# Antibody mutations at the surface of ribonuclease VapC

The target was the bacterial ribonuclease VapC, whose family supplies the toxins of many toxin–antitoxin systems.

Target sequence: MILVDTSVWVEHLRHGLTRLDTLLQEGEVLIHPWVIGELACGQLRNRRDVLELLQGLPAAVVASDAEVLLLIERNQLMGRGIGYVDAHLLASARLSHCRLWSLDRRLAALAQEQGLADSAHPFQSGQPVDREADQE

The binder was an antibody Fv with a heavy chain (HC) and a light chain (LC), each numbered sequentially. Residues without a chain label belong to the target.

Starting design: VH: QVQLQESGPGLVKPSQTLSLTCTVSGYSIDDYYNWNWIRQHPGKGLEWIGYIEDPVYIYYNPSLKSRVTISRDTSKNQFSLKLSSVTAADTAVYYCARLDQDVTYWGQGTLVTVSS VL: DVVMTQSPLSLPVTLGQPASISCRSSQSVKSYFLGNRLEWFQQRPGQSPRLLIYGASDHASGVPDRFSGSGSGTDFTLKISRVEAEDVGVYYCYQSWNAARTFGQGTKLEIK

Predicted structure:
């Protein structure tokens, strides 16, 4: 199961992402209520259908504010260039025992440091064979 | 305006590596669009070779997977194709392309001939 | 792999007459959020391919109204209501639902 961040959904809805389509077909996508909220604040083609489909996906566990504040302190997330919503997503991924996928470089780096980063799997027919992630 | 241009040797000897570069202008390849290689054998149809989807994922045609590498150089705004161990069967026009839902951009194509 | 099968492979047509090209996929190409991941490309002699139809039925920019696409899931059709001389070329269906993208074999449209 993979919790998918707003940045990934924006690109998928704009031009399609092969990986997200694959994960959706396999039933491996978790949605977060705040991700739905962020998408709802934007311009969406087929808005009602898209929001309805998002609300039909399995939801990640939502962390309490106390749980998120504890995560920030214990993992030294302050000053790392992420917002409170990003910290909520990290906390929710931990509580849901899932990986986090984000195209935001700062959030993706923090997810990797915490062992939450998504990993590519070898595929037989045209699925990812290599990751070019972490060009660092 | 987004433009794509293929470049590389037009003649490659059997067993060597075919190497092509696509130079992109009017758009940064560091963004999240799909950067594709496609080929067309003489008098034949289109064959998808592979693409890069954002820096994380690369997808290859299963029939070519063992011989193909696609990479990018963001400093030059270029992405590249390497096809190893070529034979005469790899003679084709090679296209680079950006494929989106409602807009596509194609290079003009470059003929690569594999011959002794 | 998703196999895309076009019919016919050769299509001679009289100027001003309608033309119809069928494309069938071995699996559904319908995405949850994006609809049908099926495109039609036109390749005129000596040119790079160009997009005609995306999402099975939507026109790309600058495509004449005489072109129309229809179908869903596995069965798709490209129609030209009145064939013009500039329509000569090869037409390909293409799916982007599966990671391994595939084209149909192509349909060569010729004027009788």
């Amino acid at each position: 199961m993979i919790l998918v961040d707003t940045s990934v959904w924006v690109e998928h809805l704009r031009h399609g992402l092969t990986r997200l389509d694959t994960l959706l077909q396999e039933g491996e996508v978790l949605i977060h209520p705040w991700v739905i909220g962020e998408l709802a604040c934007g311009q969406l083609r087929n808005r009602r259908d898209v929001l309805e489909l998002l609300q039909g996906l399995p939801a990640a566990v939502v962390a309490s504010d106390a749980e998120v504040l504890l995560l920030i302190e214990r993992n030294q997330l302050m000053g790392r260039g992420i917002g409170y919503v990003d910290a909520h997503l990290l906390a929710s991924a931990r509580l849901s025992h899932c990986r986090l996928w984000s195209l935001d470089r700062r959030l993706a780096a923090l997810a990797q440091e915490q062992g939450l980063a998504d990993s590519a799997h070898p595929f037989q027919s045209g699925q990812p064979v290599d990751r070019e992630a972490d060009q660092e | 305006q987004v433009q794509l241009q293929e470049s590389g040797p037009g003649l490659v000897k059997p067993s060597q590596t075919l190497s092509l570069t696509c130079t992109v202008s009017g758009y940064s390849i560091d963004d999240y669009y799909n950067w594709n290689w496609i080929r067309q054998h003489p008098g034949k149809g289109l064959e998808w070779i592979g693409y890069i989807e954002d820096p994380v994922y690369i997808y290859y045609n299963p029939s070519l997977k063992s011989r193909v590498t696609i990479s990018r150089d963001t400093s030059k705004n270029q992405f590249s194709l390497k096809l190893s161990s070529v034979t005469a069967a790899d003679t084709a026009v090679y296209y680079c392309a950006r494929l989106d839902q409602d807009v596509t951009y194609w290079g003009q194509g470059t003929l690569v001939t594999v011959s002794s | 792999d998703v196999v895309m099968t076009q019919s016919p492979l050769s299509l001679p047509v009289t100027l001003g007459q309608p033309a119809s090209i069928s494309c069938r996929s071995s699996q559904s190409v319908k995405s949850y959020f994006l609809g049908n991941r099926l495109e039609w490309f036109q390749q005129r002699p000596g040119q790079s391919p160009r997009l005609l139809i995306y999402g099975a039925s939507d026109h790309a920019s600058g495509v004449p109204d005489r072109f129309s696409g229809s179908g869903s899931g596995t069965d798709f059709t490209l129609k030209i209501s009145r064939v013009e001389a500039e329509d000569v070329g090869v037409y390909y269906c293409y799916q982007s639902w599966n990671a391994a993208r595939t084209f149909g074999q192509g349909t060569k449209l010729e004027i009788k």

The site was largely helical. The HC initially covered a polar stretch including Arg14, His15, Thr18 and Arg19, while the LC reached Asp21, Gln25 and a hydrophobic patch of Trp9, Leu24, Leu53, Leu54 and Leu57.

All structures and binding outcomes here were computed rather than measured. Each mutant was made from, and compared with, the best design so far, called the working design.

## 1. LC tryptophan 97 to phenylalanine

For LC tryptophan 97 to phenylalanine, in CDR-L3, the predicted result was a loss of binding. Both rings rested against Gln25, and LC Asp58 gained a salt bridge to Arg45. These contacts did not explain the loss.

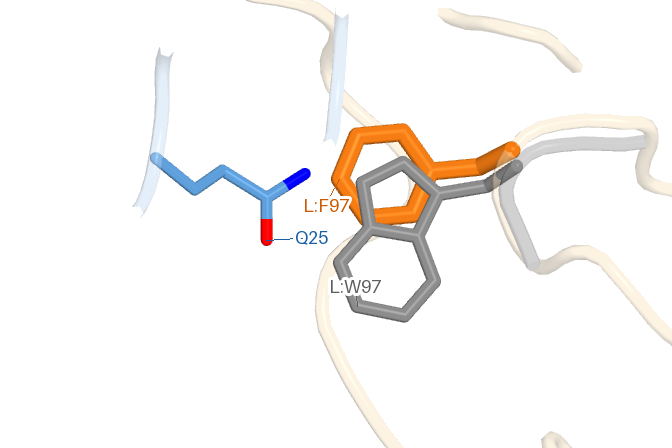
LC tryptophan 97 to phenylalanine beside Gln25, with the old side chain gray, the new one orange and target residues blue. These views use one predicted model apiece and draw its polar contacts as dashes; the text counts only contacts that most of the models share.

## 2. HC tyrosine 60 to leucine

After HC tyrosine 60 to leucine, in CDR-H2, modelled binding moved neither up nor down appreciably. Tyrosine had leaned on Val129, whereas leucine only grazed Ser125 and Gly126. That loop contact apparently contributed little, and tyrosine stayed.

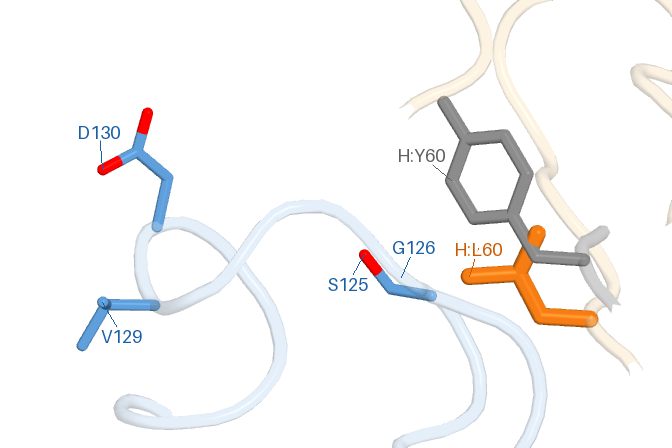
HC tyrosine 60 to leucine, with Ser125, Gly126 and Val129.

## 3. LC serine 31 to tyrosine

The LC serine 31 to tyrosine mutant, in CDR-L1, was predicted to bind far worse. Serine had hydrogen-bonded to Asp21, but the mutant could not be placed reliably on the target. A bulky ring may not have fitted where the small hydroxyl side chain did.

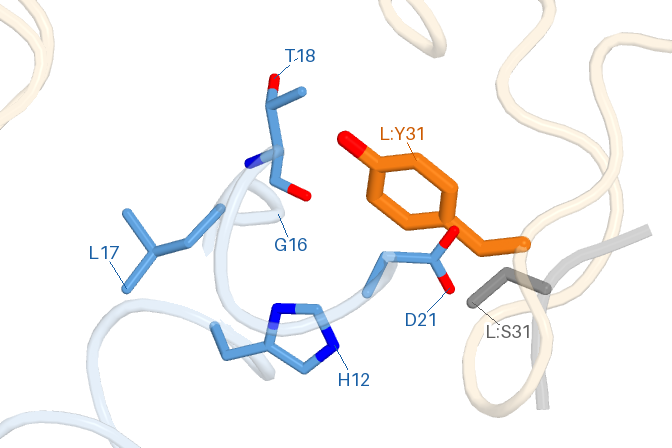
LC serine 31 to tyrosine, with His12, Thr18 and Asp21.

## 4. HC aspartate 54 to valine and glutamine 101 to leucine

With HC aspartate 54 to valine (CDR-H2) and HC glutamine 101 to leucine (CDR-H3), the binder was expected to hold on more tightly. Both original residues had only skimmed the target. In a shifted pose, HC Val54 nestled against Leu17 and Leu103, while HC Leu101 lay against Arg14 and His15 and made a backbone-to-backbone hydrogen bond with Arg14.

Nonpolar side chains plausibly suited the leucines and the flat or aliphatic parts of histidine and arginine, although neither mutation was tested alone. This became the working design.

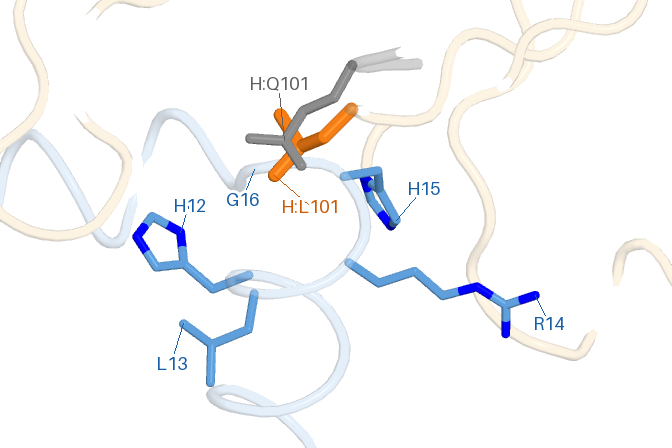
HC glutamine 101 to leucine, with Leu13, Arg14 and His15.

## 5. HC tyrosine 32 to glycine

Following HC tyrosine 32 to glycine, in CDR-H1, predicted affinity was essentially unchanged. Tyrosine had contacted Glu11 and Leu103 and made a backbone hydrogen bond to His15; glycine merely brushed Glu11. The ring seemed dispensable despite its contacts, but the mutation was not kept.

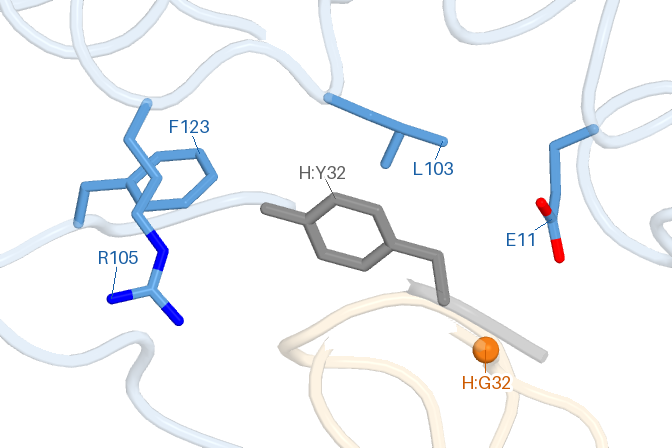
HC tyrosine 32 to glycine, with Glu11 and Leu103.

## 6. HC tyrosine 59 to phenylalanine and LC tyrosine 32 to tryptophan

For HC tyrosine 59 to phenylalanine (CDR-H2) with LC tyrosine 32 to tryptophan (CDR-L1), computed binding was on a par with the working design. As the binder repositioned, HC Phe59 kept Thr18 but exchanged Ala133 and Gln135 for Gly126. LC Trp32 lost Leu24 and scarcely reached Leu53, and HC Val56 left His121. Neither tyrosine hydroxyl appeared essential, and neither mutation was retained.

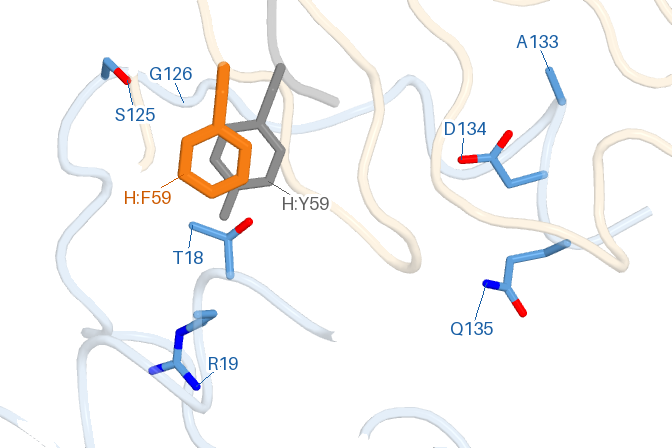
HC tyrosine 59 to phenylalanine, with Thr18, Gly126, Ala133 and Gln135.

## 7. HC leucine 99 to phenylalanine and leucine 101 to alanine

After HC leucine 99 to phenylalanine and HC leucine 101 to alanine, both in CDR-H3, modelled binding stayed about level. HC position 99 went from grazing His15 to no consistent contact. HC Ala101 kept His15 but lost Arg14, including the backbone bond, while LC Asp58 gained a salt bridge to Arg45. The Arg14 contact may have been minor or compensated for. Both leucines stayed.

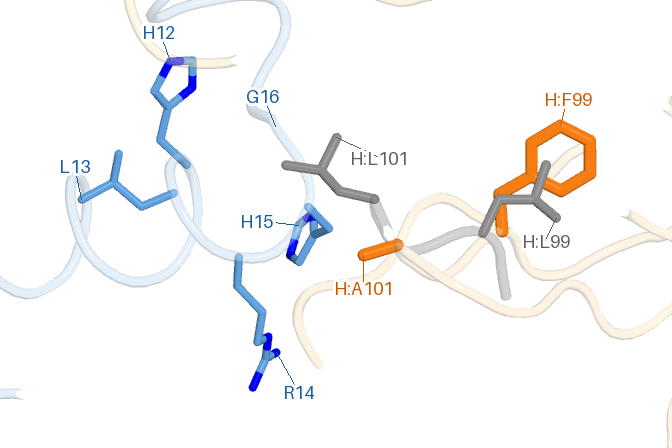
HC leucine 99 to phenylalanine and leucine 101 to alanine, with Arg14 and His15.

## 8. HC glutamate 53 to serine

The HC glutamate 53 to serine mutant, in CDR-H2, was predicted to bind far worse. Glutamate had lain against Leu17 and Thr18, hydrogen-bonding to the Thr18 side chain and the backbone of Thr18 and Arg19. The mutant had no dependable binding position. Serine probably lacked the reach and the carboxylate needed to anchor this network.

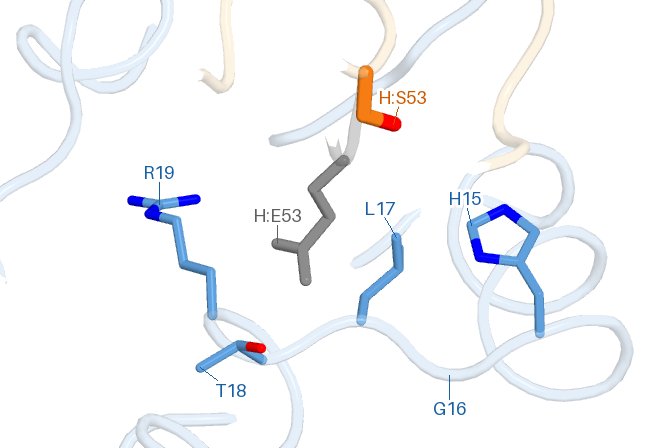
HC glutamate 53 to serine, overlaid on the earlier design's pose, with Leu17, Thr18 and Arg19.

## 9. HC aspartate 100 to asparagine and LC tyrosine 32 to phenylalanine

With HC aspartate 100 to asparagine (CDR-H3) and LC tyrosine 32 to phenylalanine, the binder was expected to hold on about as tightly. HC Asn100 hydrogen-bonded to the backbone of His15, a residue aspartate had simply rested against. LC Phe32 kept Leu24 but lost Leu53.

The altered pose added contacts from HC Tyr51 to Thr18 and LC Trp97 to Gln25, but separated HC Val56 from His121 and loosened the HC Leu101 contact with Arg14. Gains and losses may have cancelled, and the pair was set aside.

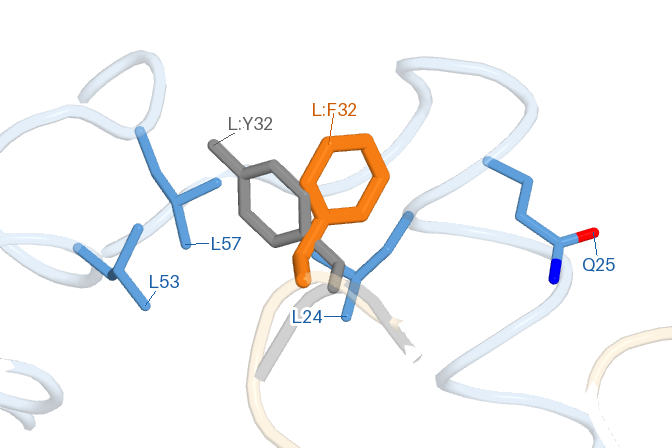
LC tyrosine 32 to phenylalanine, with Leu24 and Leu53.

## 10. HC proline 55 to aspartate and aspartate 102 to glutamate

Following HC proline 55 to aspartate (CDR-H2) and HC aspartate 102 to glutamate (CDR-H3), predicted affinity was higher. The binder settled differently, with HC Asp55 preserving the Leu103 contact and adding a hydrogen bond to Trp101, which proline's side chain could not make. HC Glu102 maintained the Arg45 salt bridge with a longer side chain. Either could have helped, and both entered the working design.

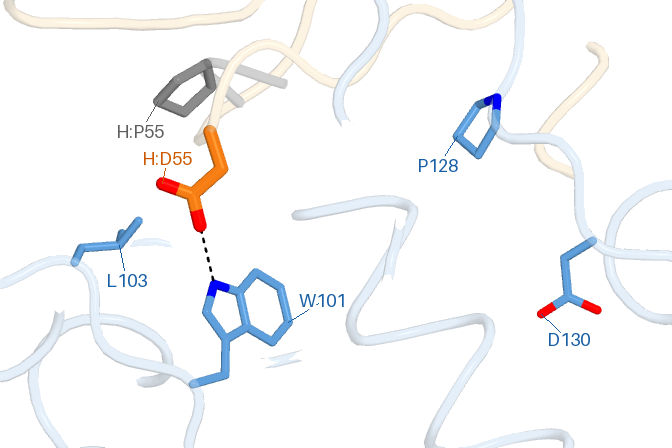
HC proline 55 to aspartate, with Trp101 and Leu103.

## 11. LC phenylalanine 33 to threonine and arginine 101 to tyrosine

For LC phenylalanine 33 to threonine (CDR-L1) with LC arginine 101 to tyrosine (CDR-L3), the computed result was a loss of binding. Phenylalanine had spanned the hydrophobic patch. In the shifted complex, threonine kept only Leu53 and hydrogen-bonded to His12, while LC Tyr101 preserved a hydrogen bond to Thr18. Lost hydrophobic burial was the likelier cause, though it was not isolated.

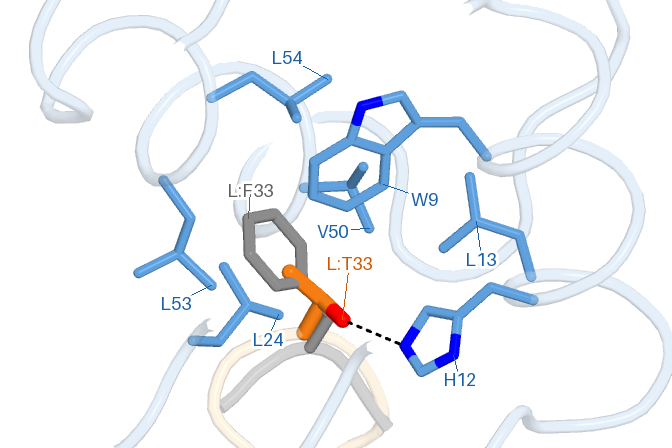
LC phenylalanine 33 to threonine, with Trp9, His12, Leu24, Leu53 and Leu54.

## 12. HC isoleucine 58 to threonine and LC arginine 101 to leucine

After HC isoleucine 58 to threonine (CDR-H2) and LC arginine 101 to leucine, modelled binding moved downward. Isoleucine had contacted Phe123 and Ser125, and arginine had hydrogen-bonded to Thr18; neither replacement engaged the target consistently. The binder also moved, with HC Tyr33 gaining a hydrogen bond to His15 as HC Tyr32 lost contact with it. Removing either nonpolar surface or a hydrogen-bond donor could have been responsible.

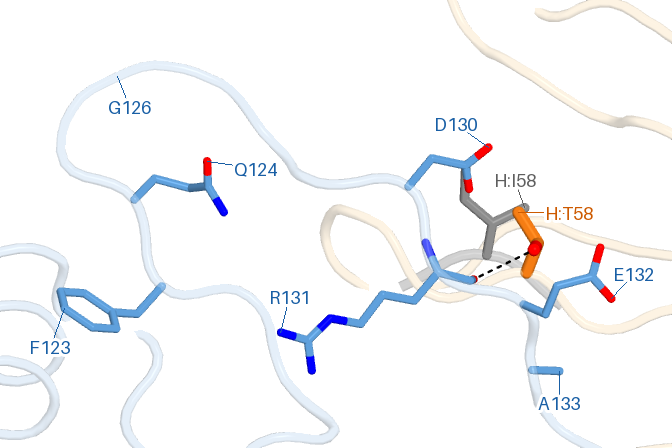
HC isoleucine 58 to threonine, with Phe123, Gln124 and Gly126.

## 13. LC phenylalanine 33 to tyrosine

The LC phenylalanine 33 to tyrosine mutant was predicted to bind far worse. Tyrosine retained most of the patch and hydrogen-bonded to the Leu53 backbone, but lost Leu57. The pose changed, pulling LC Tyr32 off Leu24 and giving HC Asp30 a salt bridge to Arg105. The new bonds did not compensate, suggesting that this nonpolar patch accommodated a hydroxyl poorly.

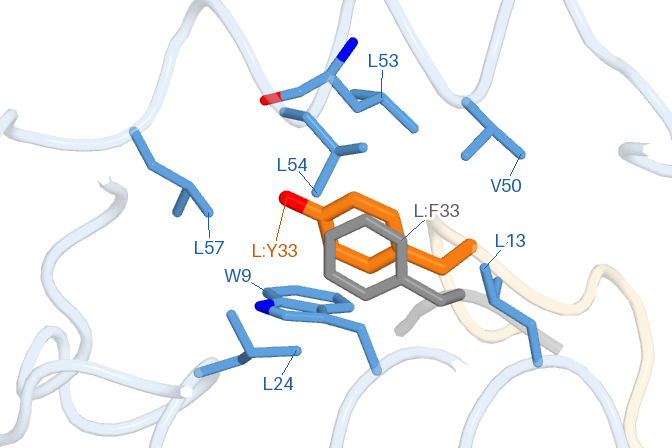
LC phenylalanine 33 to tyrosine, with Trp9, Leu24, Leu53, Leu54 and Leu57.

## 14. HC tyrosine 59 to threonine and LC tryptophan 97 to histidine

With HC tyrosine 59 to threonine and LC tryptophan 97 to histidine, the binder was expected to hold on far more loosely. HC Thr59 lost the ring's contact with Thr18, and HC Val54 left Leu17 as the binder shifted. LC His97 stayed against Gln25 and added hydrogen bonds to it. Since phenylalanine had been tolerated at HC position 59, the missing ring may have mattered, but histidine could also have contributed.

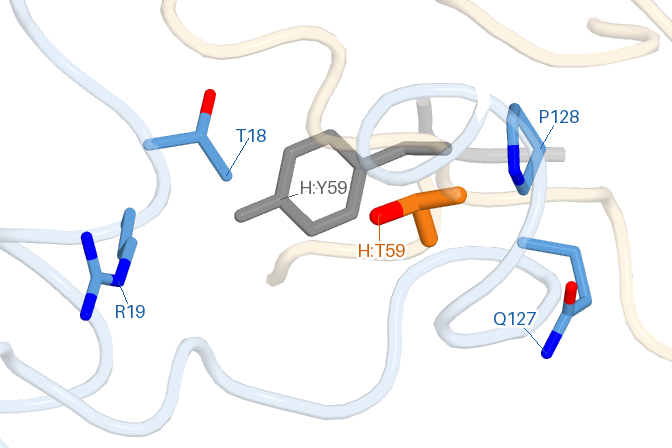
HC tyrosine 59 to threonine, with Thr18 and Arg19.

## 15. HC aspartate 30 to glutamate and LC serine 31 to aspartate

Following HC aspartate 30 to glutamate (CDR-H1) and LC serine 31 to aspartate, predicted affinity was far lower. Neither acid at HC position 30 made a lasting contact. LC Asp31 replaced the hydrogen bond to Asp21 with a nearby negative charge, making repulsion the probable cause. The displaced binder gained contacts with Leu13, Thr18 and Arg19 but gave up others with Arg14, Leu24 and Leu57.

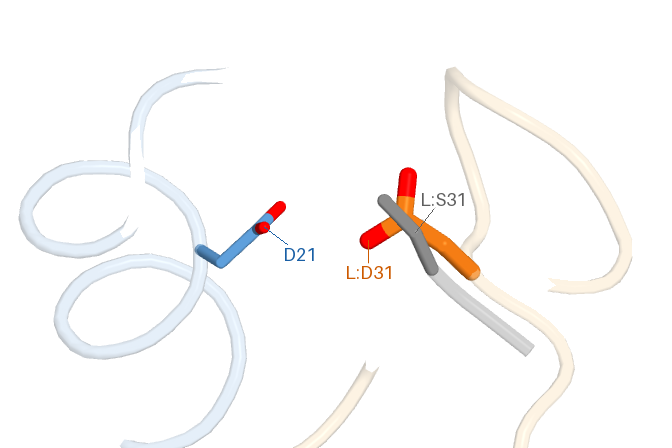
LC serine 31 to aspartate, beside Asp21.

## 16. HC tyrosine 51 to asparagine and LC tryptophan 97 to phenylalanine

For HC tyrosine 51 to asparagine (CDR-H2) with LC tryptophan 97 to phenylalanine, the computed result was a gain in binding. HC Asn51 gave up tyrosine's hydrogen bond to Thr18, while LC Phe97 contacted Asp21 as well as Gln25. In the new pose, HC Val56 reached Arg131, and HC Glu53 lost Leu17 and its bond to the Arg19 backbone.

LC Phe97 alone had lowered predicted binding in mutant 1, so its effect seemed to depend on context. Perhaps the smaller HC residue let the binder reseat. Both mutations were carried forward.

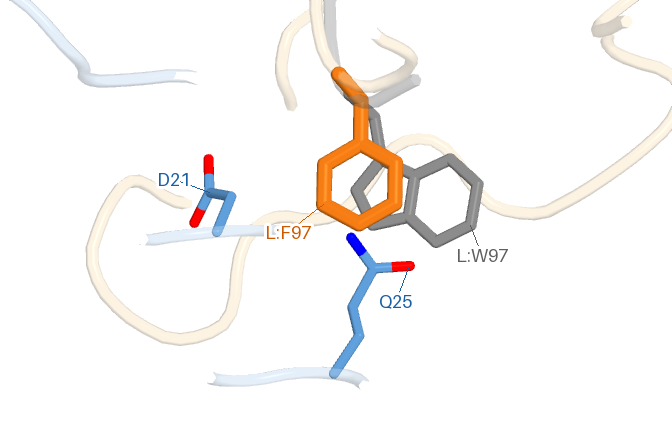
LC tryptophan 97 to phenylalanine, with Asp21 and Gln25.

## 17. LC tyrosine 32 to leucine

After LC tyrosine 32 to leucine, modelled binding moved upward. Leucine kept Leu53 and lost Leu24, so the contacts alone did not explain the gain. An aliphatic side chain may have fitted the patch's edge better than the aromatics tried there. The mutation was kept.

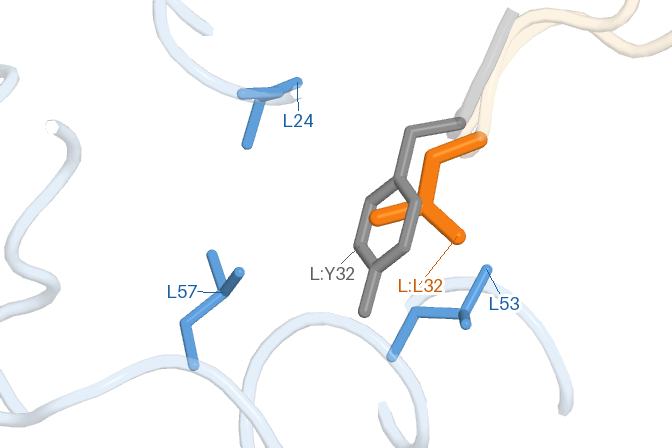
LC tyrosine 32 to leucine, with Leu24, Leu53 and Leu57.

## The final design and the target's preferences

Mutant 17 was the best overall, with a confidently modelled interface and far better predicted binding than the start. It carried HC Asn51, Val54, Asp55, Leu101 and Glu102, with LC Leu32 and Phe97.

Final design: VH: QVQLQESGPGLVKPSQTLSLTCTVSGYSIDDYYNWNWIRQHPGKGLEWIGNIEVDVYIYYNPSLKSRVTISRDTSKNQFSLKLSSVTAADTAVYYCARLDLEVTYWGQGTLVTVSS VL: DVVMTQSPLSLPVTLGQPASISCRSSQSVKSLFLGNRLEWFQQRPGQSPRLLIYGASDHASGVPDRFSGSGSGTDFTLKISRVEAEDVGVYYCYQSFNAARTFGQGTKLEIK

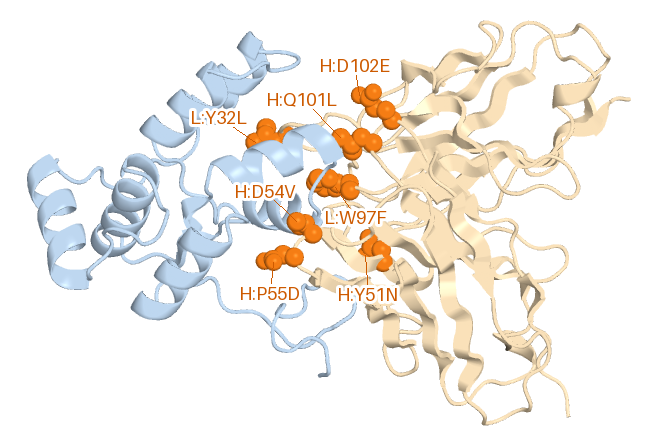
The whole final complex, with the target pale blue, the binder pale orange and side chains that differ from the start as orange spheres.

The predictions favored three anchors: a plain aromatic ring at LC Phe33 in the hydrophobic patch, a small neutral hydrogen-bond donor at LC Ser31 facing Asp21, and a long carboxylate side chain at HC Glu53 engaging Thr18. LC Leu32 was preferred beside Leu53.

With less certainty, because the evidence came from paired mutations, they favored nonpolar residues at HC positions 54, 58 and 101, a ring at HC position 59 and a donor to Thr18 at LC position 101. The same held for HC Asn51 together with LC Phe97, and for acids at HC positions 55 and 102, which ended in salt bridges with Arg131 and Arg45, respectively.

The predictions argued against hydroxyl groups in the hydrophobic patch, bulk or negative charge at LC position 31, and shortening HC Glu53. Extra hydrogen bonds did not reliably offset such losses of fit.